# Fitting an antibody Fv to an acidic surface of CutA

Carboxylates and exposed backbone groups are well satisfied by water, so a binder that covers them has to offer something in exchange. That was the problem posed by this site on CutA, the divalent-cation tolerance protein of Pseudoalteromonas, where two helices and their adjoining loops present many acidic residues and little nonpolar surface. All structures and binding outcomes here came from prediction, and none was measured.

Target: MQLNEHTLGSKLSFDTIWAQRNSRQNTMSTPYRLVMTTCDSKDNAKHIAAHLVLNKLAACVNILPQLESIYMWQGEVTQSDEFKLLIKTKSALVNDVIEVIQTEHSYDVPEVQVIEITDGAQQYFNWMEEVLN

Starting Fv: VH: QVQLVQSGAEVKKPGSSVKVSCKASGYSISDQLMHWVRQAPGQGLEWIGYIIHSRGRLEYNQNFKDKATITADESTNTAYMELSSLRSEDTAFYFCARIKPASSYWGQGTTVTVSS VL: DIQLTQSPSSLSASVGDRVTMSCKSSQSLLLPVINLNYLAWYQQKPGKAPKLLIYWASKLQSGVPSRFSGSGSGTDFTLTISSLQPEDIATYYCHQHYSGHTFGGGTKLEIK

Folding the sequences together gives this model.
């Protein structure tokens, strides 16, 4: 497909495009969050996932198997096999989710990141709110 | 190399109180559970409670709610358990522990003796 | 509360013997959806703190000799020492963390 000048050569400047995008991000933010952590065993991942869902701290946890993690460790490029957890929750519960990860994780210092969910399907968000505390 | 070092043995009179300390090294106690466990002479292990200091979370075994007070001091990386209104049946070893599903680290234990 | 009953309360055996001991829970420790049993076994030698041997009912902790094993599911669990050694003199406790925390009453193991 060829892009024509109508789509690229519009009257909008780089500064205008940037301002529009930033404004939309600020007004489109949701109270929902994706929390991520990485485990070295499937049993630990399943334990954390079940704990979160049963206590209504997460609506859903995806466990991604057979990840290869490549990272620098003690001066060496290192590979290990791990499991990634994608935890769907809301902002009010994030601190409780982090607490469960910290206490129930096999690592002493587990990886935990929180990502804002800026948009999504409203019926899915309605379901999340229904099953969360 | 996680290590938990507890304060020394205590001899107390009935009705008094005692505060046992547990200093951690090799990790920060702020974000982790610190459990307390009792072992009376010749008896088994009995869970008292835990603290997660950074989250303000405290949980107690119902049998100890009016007996034990668990606190922590992040600046010294030290957890505390205070026992109040001591009675002879409070005579025991008291342990601090960091318990996870696949690992546990325990202090050496503190003997508390309550006698007149 | 979940109660754990250990049997026997004490046990005497010879070096080289196969030793078994039991832990029975007042309610199931199995979470079926993930197929995990929330039971651990600890060893406590006289004057020492407990040491974790087995977690998830059957997983051997790192650094623990392979002569130790755990089995069972639901309400009935067994710790086995396949060939008893002199250093295994200890009291053994089961521990549940399905709901709250509970230790069994212990099994004291002595060498003849």
């Amino acid at each position: 497909m060829q892009l024509n000048e109508h789509t690229l050569g519009s009257k909008l400047s780089f500064d205008t495009i940037w301002a529009q995008r930033n404004s939309r991000q600020n007004t489109m933010s949701t109270p929902y969050r994706l929390v991520m952590t990485t485990c070295d065993s499937k049993d630990n991942a399943k334990h954390i996932a079940a704990h979160l869902v049963l206590n209504k701290l997460a609506a859903c946890v995806n466990i991604l198997p057979q990840l290869e993690s490549i990272y620098m460790w003690q001066g060496e490029v290192t590979q290990s096999d791990e499991f990634k957890l994608l935890i769907k929750t809301k902002s009010a519960l994030v601190n409780d989710v982090i607490e469960v990860i910290q206490t129930e994780h096999s690592y002493d210092v587990p990886e935990v990141q929180v990502i804002e969910i800026t948009d999504g399907a409203q019926q899915y968000f309605n379901w999340m709110e229904e099953v969360l505390n | 190399q996680v290590q938990l070092v507890q304060s020394g043995a205590e001899v107390k009179k009935p009705g008094s109180s005692v505060k046992v300390s547990c200093k951690a090294s090799g990790y920060s106690i702020s974000d982790q559970l610190m459990h307390w466990v009792r072992q009376a002479p010749g008896q088994g292990l009995e869970w008292i409670g835990y603290i997660i200091h950074s989250r303000g979370r405290l949980e107690y075994n119902q049998n100890f709610k009016d007996k034990a007070t668990i606190t922590a001091d992040e600046s010294t990386n030290t957890a505390y358990m205070e026992l109040s209104s001591l009675r002879s049946e409070d005579t025991a070893f008291y342990f601090c522990a960091r318990i996870k599903p696949a690992s546990s680290y325990w202090g050496q234990g503190t003997t508390v003796t309550v006698s007149s | 509360d979940i109660q754990l009953t250990q049997s026997p309360s004490s046990l005497s055996a010879s070096v080289g013997d196969r030793v078994t001991m039991s832990c029975k829970s007042s309610q199931s420790l199995l979470l079926p959806v993930i197929n995990l049993n929330y039971l651990a076994w600890y060893q406590q030698k006289p004057g020492k703190a407990p040491k974790l041997l087995i977690y998830w009912a059957s997983k051997l902790q790192s650094g623990v000799p392979s002569r130790f094993s755990g089995s069972g599911s639901g309400t009935d669990f067994t710790l086995t020492i396949s060939s008893l050694q002199p250093e295994d003199i200890a009291t053994y406790y089961c521990h549940q963390h399905y709901s709250g925390h509970t230790f069994g009453g212990g099994t004291k193991l002595e060498i003849k």

Binder residues carry H: or L: for the heavy or light chain and are numbered sequentially, not by an antibody scheme. Unprefixed residues, such as histidine H47, belong to CutA. Each trial mutated the parent, meaning the best design so far, and was compared with it.

## The light chain at D43 and H47

In trial 1, predicted affinity of the L:L36N variant fell far below the parent's. The CDR-L1 leucine had rested against D43 and H47, whereas asparagine offered only a hydrogen bond to H47. The L:I34 backbone also lost its bond to K46, and heavy-chain contacts rearranged. The new polar bonds apparently did not repay the lost packing, and leucine stayed.

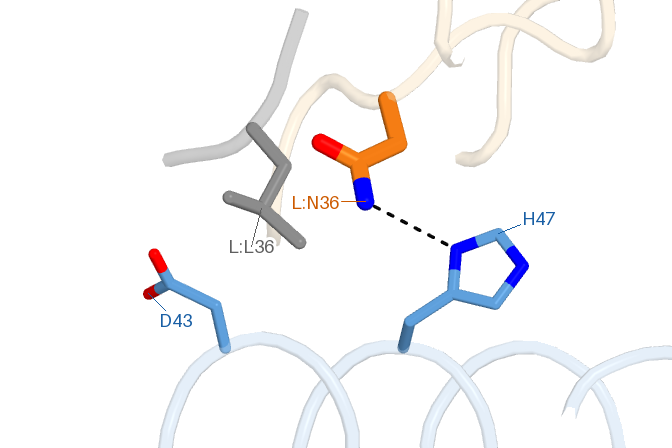
L:L36N beside D43 and H47, with the old side chain gray, the new one orange and target residues blue. Dashes in these pictures mark polar contacts in a single prediction; the text follows the consensus of the predictions, so the two can differ.

Next to the parent, the L:W56S variant of trial 2 was predicted to bind worse. The CDR-L2 tryptophan had lain against H47, while serine made no lasting contact, probably because it was too small to reach the imidazole. Tryptophan was retained.

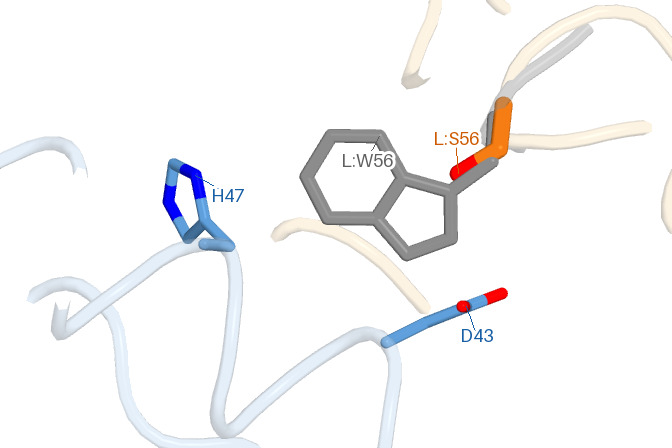
L:W56S with target residues D43 and H47.

With L:K59E in trial 3, the binder was expected to grip about as tightly as the parent. This CDR-L2 mutation replaced a salt bridge to D43 with a nearby like charge. Such tolerance suggested that the bridge contributed little, as is common where water screens charges. The mutation was not adopted.

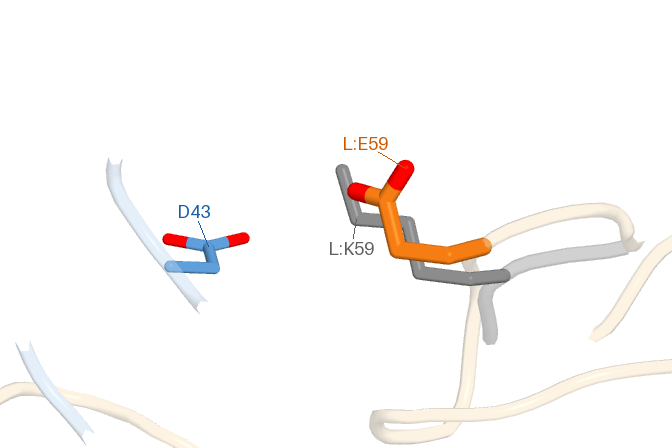
L:K59E near target residue D43.

## The heavy chain from D96 to S106

Trial 4, H:L33K, was a predicted winner for binding. Lysine preserved the packing against T103 that this CDR-H1 position already had and added a salt bridge to E104. Its methylene groups plausibly stood in for leucine while its amine reached the acid. This design became the parent.

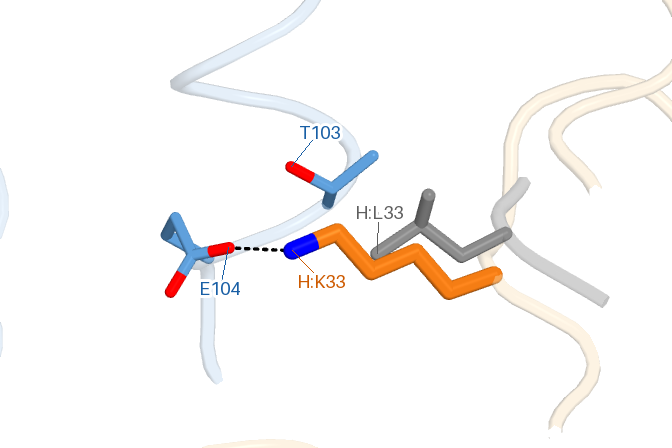
H:L33K with target residues T103 and E104.

For H:R55S in trial 5, computed affinity rose above the parent's. In CDR-H2, arginine had leaned on E99 without forming a salt bridge. Serine hydrogen-bonded to that glutamate, and neighbouring H:R57 stopped packing against it. A compact donor may have suited E99 better than a second long cation beside H:R57. The mutation was carried forward.

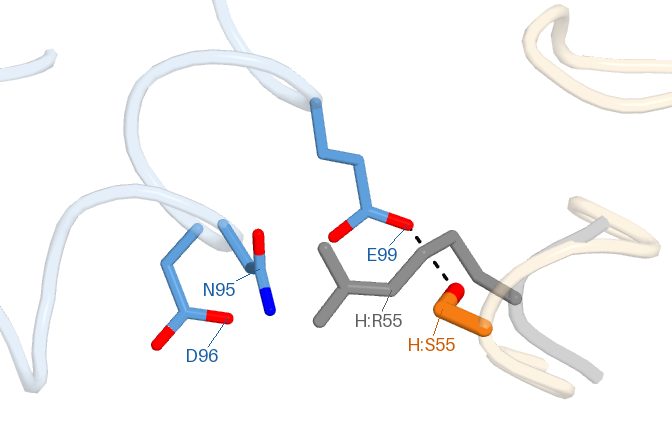
H:R55S with target residues N95, D96 and E99.

Compared with this parent, H:R57K in trial 6 bound equally well in the prediction. The CDR-H2 arginine had formed salt bridges with D96 and E99, while lysine only grazed E99. Those bridges therefore seemed to bring little net benefit. The parent was unchanged.

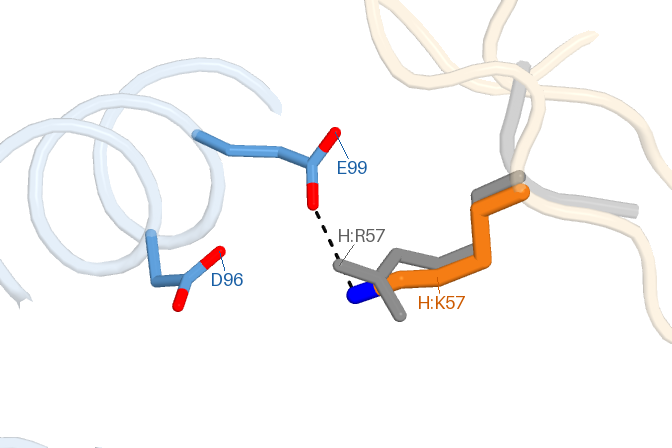
H:R57K with target residues D96 and E99.

Once H:S103N was made in trial 7, the modelled grip remained about as tight as the parent's. Serine at this CDR-H3 position had no regular partner, and asparagine reached the backbone of S106. That hydrogen bond may merely have replaced one to water, and the mutation was left out.

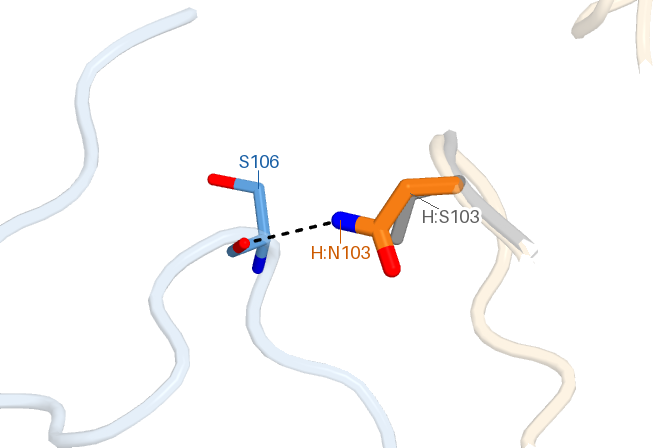
H:S103N beside target residue S106.

## Contacts across both helices

Trial 8, H:Q32H+H:I52Y+L:I34E, was a predicted loser by a wide margin. In CDR-H1, histidine exchanged glutamine's bond to the Q102 backbone for packing and a backbone bond at D108. The CDR-H2 tyrosine still lay against E99 and T103. The CDR-L1 glutamate kept isoleucine's contacts with K46 and A50 and added H47, while H:K100 lost its bond to the T103 backbone. Placing a charge against nonpolar A50 may have been costly, but no mutation could be blamed individually. The set was discarded.

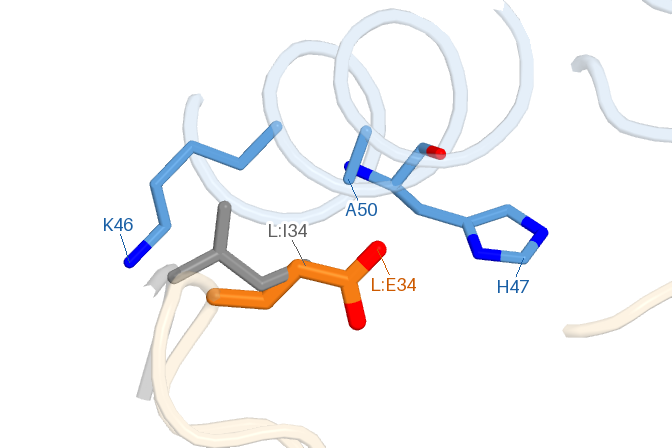
L:I34E with target residues K46, H47 and A50.

For H:I52H+L:L31Y+L:W56D in trial 9, predicted affinity dropped steeply from the parent's. Histidine maintained the packing against E99 and T103, and the CDR-L1 tyrosine added A50 to leucine's contact with L54. Aspartate gave up tryptophan's contact with H47 and put a negative charge near D43. That loss echoed trial 2, although the other mutations could also have contributed. None was kept.

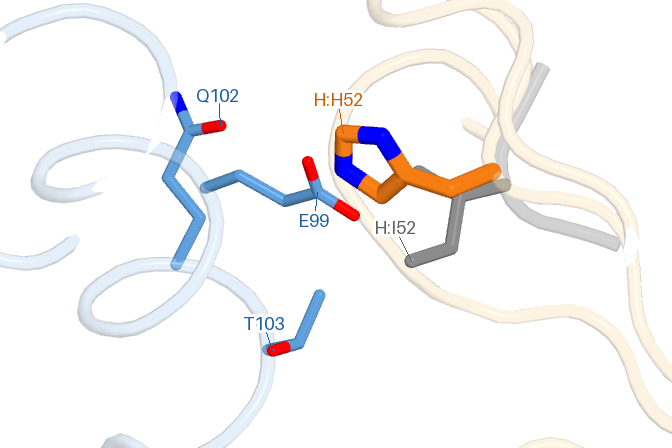
H:I52H with target residues E99, Q102 and T103.

## CDR-H1, CDR-H3 and the helix end at E104

Beside the parent, the H:K33I variant of trial 10 was computed to bind worse. Isoleucine still touched T103, but the E104 salt bridge vanished, and H:K100 shifted a backbone bond from T103 to Y107. With both leucine and isoleucine trailing lysine, charge was the likely advantage, and lysine stayed.

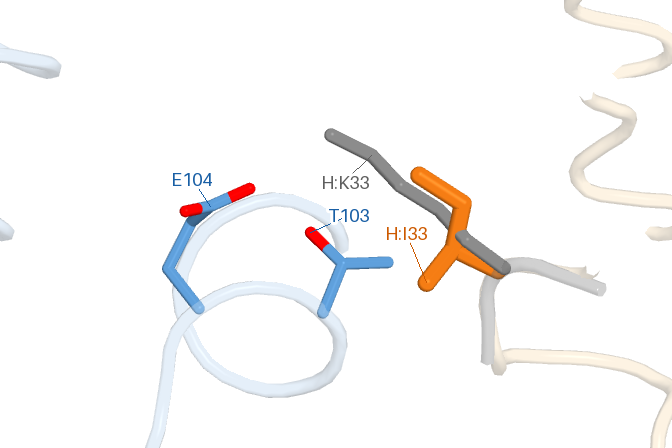
H:K33I with target residues T103 and E104.

After H:S104A in trial 11, the binder was predicted to hold CutA about as firmly as the parent did. Neither residue at this CDR-H3 position engaged the target consistently, so the hydroxyl presumably mattered little. The parent kept its serine.

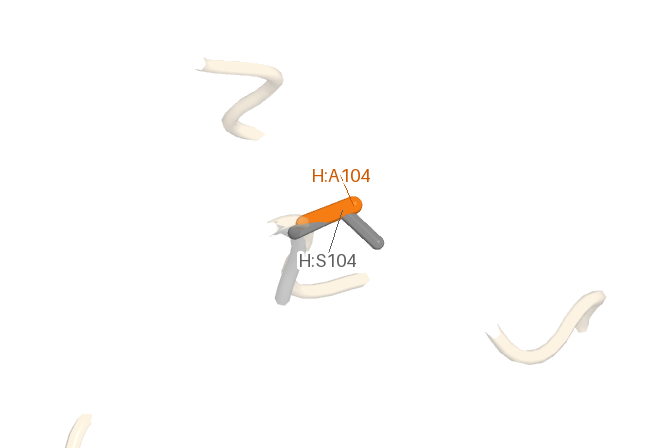
H:S104A, with no target residue close enough to be drawn.

In trial 12, H:Q32I+H:K100L+L:L36Y lost heavily on predicted binding. Isoleucine gave up the bond to the Q102 backbone and just brushed T103. In CDR-H3, leucine replaced lysine's bonds to the backbones of Q102, T103 and H105 with packing against E104, which H:P101 no longer contacted. The light-chain tyrosine hydrogen-bonded to D43 and lay against D43 and K46, leaving H47. Lost backbone recognition was a plausible cause, though the effects could not be separated here. The set was dropped.

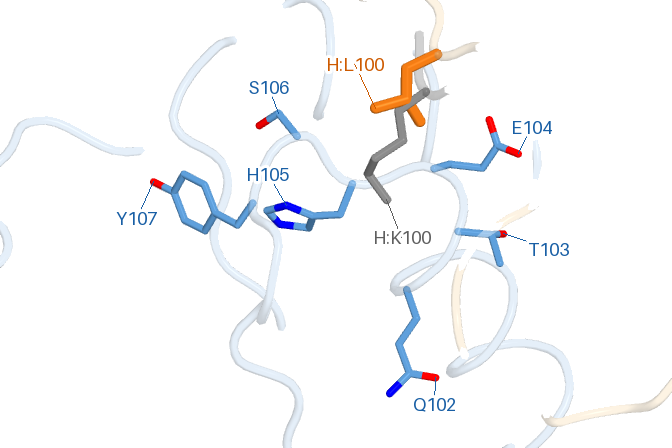
H:K100L in the combined variant, with target residues Q102 through Y107.

For H:K100L alone, in trial 13, modelled affinity fell relative to the parent. The same backbone bonds disappeared, leaving only glancing contact with T103 and H105. Free carbonyls at a helix's C-terminal end attract an ammonium group, which probably explained the preference for lysine. The smaller decline than in trial 12 suggested that the accompanying mutations there had added harm. Lysine was retained.

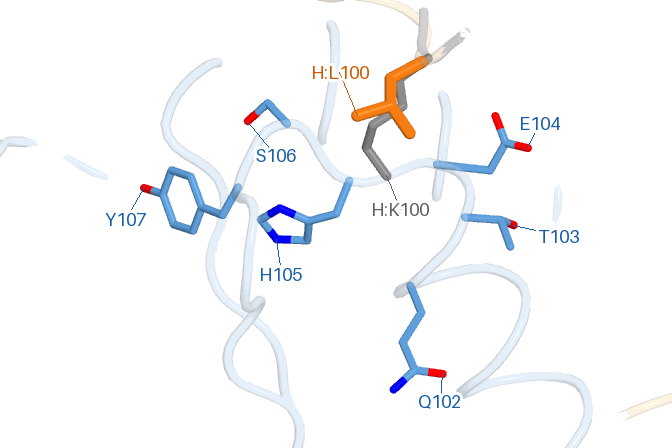
H:K100L alone, with target residues Q102 through Y107.

## The acidic patches around E99 and D43

Against the parent, H:S55Q in trial 14 was predicted to bind less well. Glutamine kept a hydrogen bond to E99 and also pressed against it, but H:I52 lost its own contact with that residue. The longer amide may have disturbed its neighbour's fit, and serine stayed.

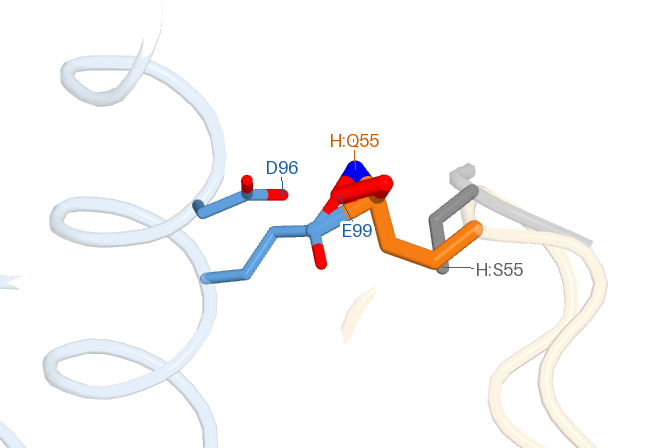
H:S55Q with target residues D96 and E99.

When L:L36N was made on the current parent in trial 15, the expected grip loosened. Asparagine bonded to the D43 backbone this time, again giving up leucine's packing against D43 and H47. Neither of its hydrogen-bonding arrangements had compensated, pointing to a preference for nonpolar contact here. The mutation was rejected.

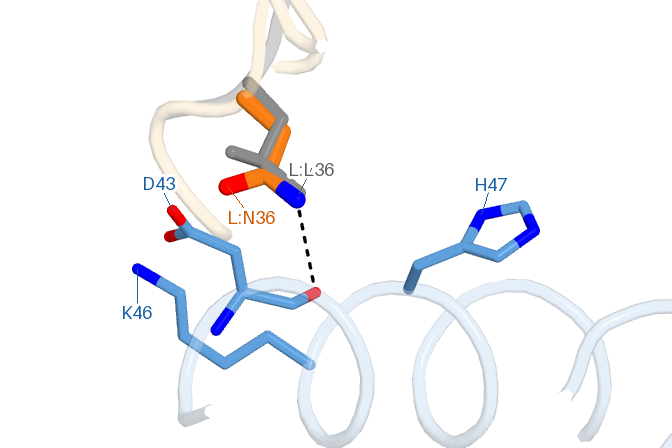
L:L36N with target residues D43, K46 and H47.

Trial 16, H:D31S+H:R57K+H:A102E, came out a winner for predicted binding. In CDR-H1, serine kept aspartate's packing against Q102 and added a hydrogen bond to it. Lysine again gave up the bridges to D96 and E99. In CDR-H3, where alanine had made no persistent contact, glutamate hydrogen-bonded to S41 and the N44 backbone and lay against N44, despite the nearby negative charge of D40. L:W56 also gained contact with D43. Because H:R57K alone had been neutral, the gain plausibly involved one or both of the other mutations, but neither was isolated. The whole set entered the parent.

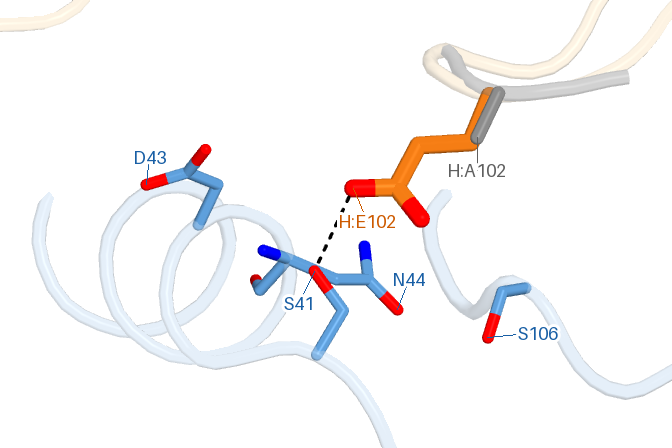
H:A102E with target residues S41, D43, N44 and S106.

For H:S55R in trial 17, computed affinity stayed level with the parent's. In place of serine's hydrogen bond, arginine formed salt bridges with D96 and E99 and rested against N95 and E99, while H:S31 lost its hydrogen bond to Q102. Arginine had trailed serine in trial 5, when H:R57 was present, so replacing that neighbour may have freed the acids for it. Serine was kept.

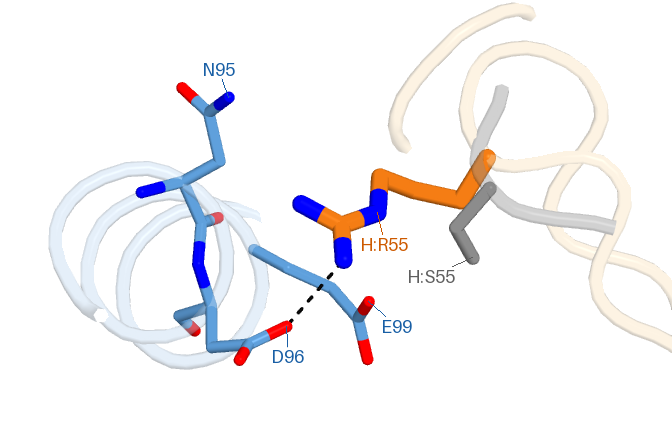
H:S55R with target residues N95, D96 and E99.

## The assembled interface

The best design was that of trial 16, carrying H:D31S+H:L33K+H:R55S+H:R57K+H:A102E with an unchanged light chain. It was predicted to bind far better than the starting Fv, and its interface was modelled with confidence.

Final Fv: VH: QVQLVQSGAEVKKPGSSVKVSCKASGYSISSQKMHWVRQAPGQGLEWIGYIIHSSGKLEYNQNFKDKATITADESTNTAYMELSSLRSEDTAFYFCARIKPESSYWGQGTTVTVSS VL: DIQLTQSPSSLSASVGDRVTMSCKSSQSLLLPVINLNYLAWYQQKPGKAPKLLIYWASKLQSGVPSRFSGSGSGTDFTLTISSLQPEDIATYYCHQHYSGHTFGGGTKLEIK

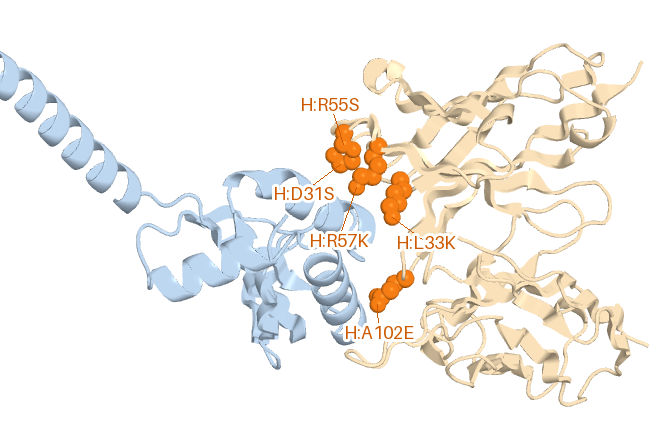
The final complex, with CutA pale blue, the binder pale orange and side chains that differ from the start as orange spheres.

On the heavy chain, the predictions favored precisely placed lysines: H:K33 against T103 and E104, and H:K100 at the backbone of Q102, T103 and H105. They favored serine over glutamine at H:55, with arginine matching serine only in the later background. H:S31 and H:E102 supplied hydrogen bonds but were supported only as part of a set. Charge pairing alone was a poor guide, since the salt bridges of H:R57 and L:K59 could be lost without evident cost.

On the light chain, the predictions favored nonpolar and aromatic cover for D43 and H47, supplied by L:L36 and L:W56. The contacts of L:Y38, H:R98 and H:P101 remained in the final model but were never probed, and H:Q32, H:I52, L:L31 and L:I34 were changed only in combinations that fared poorly. The clearest changes to avoid, by these predictions, were aliphatic replacements for H:K33 or H:K100 and small polar replacements for the side chains covering H47.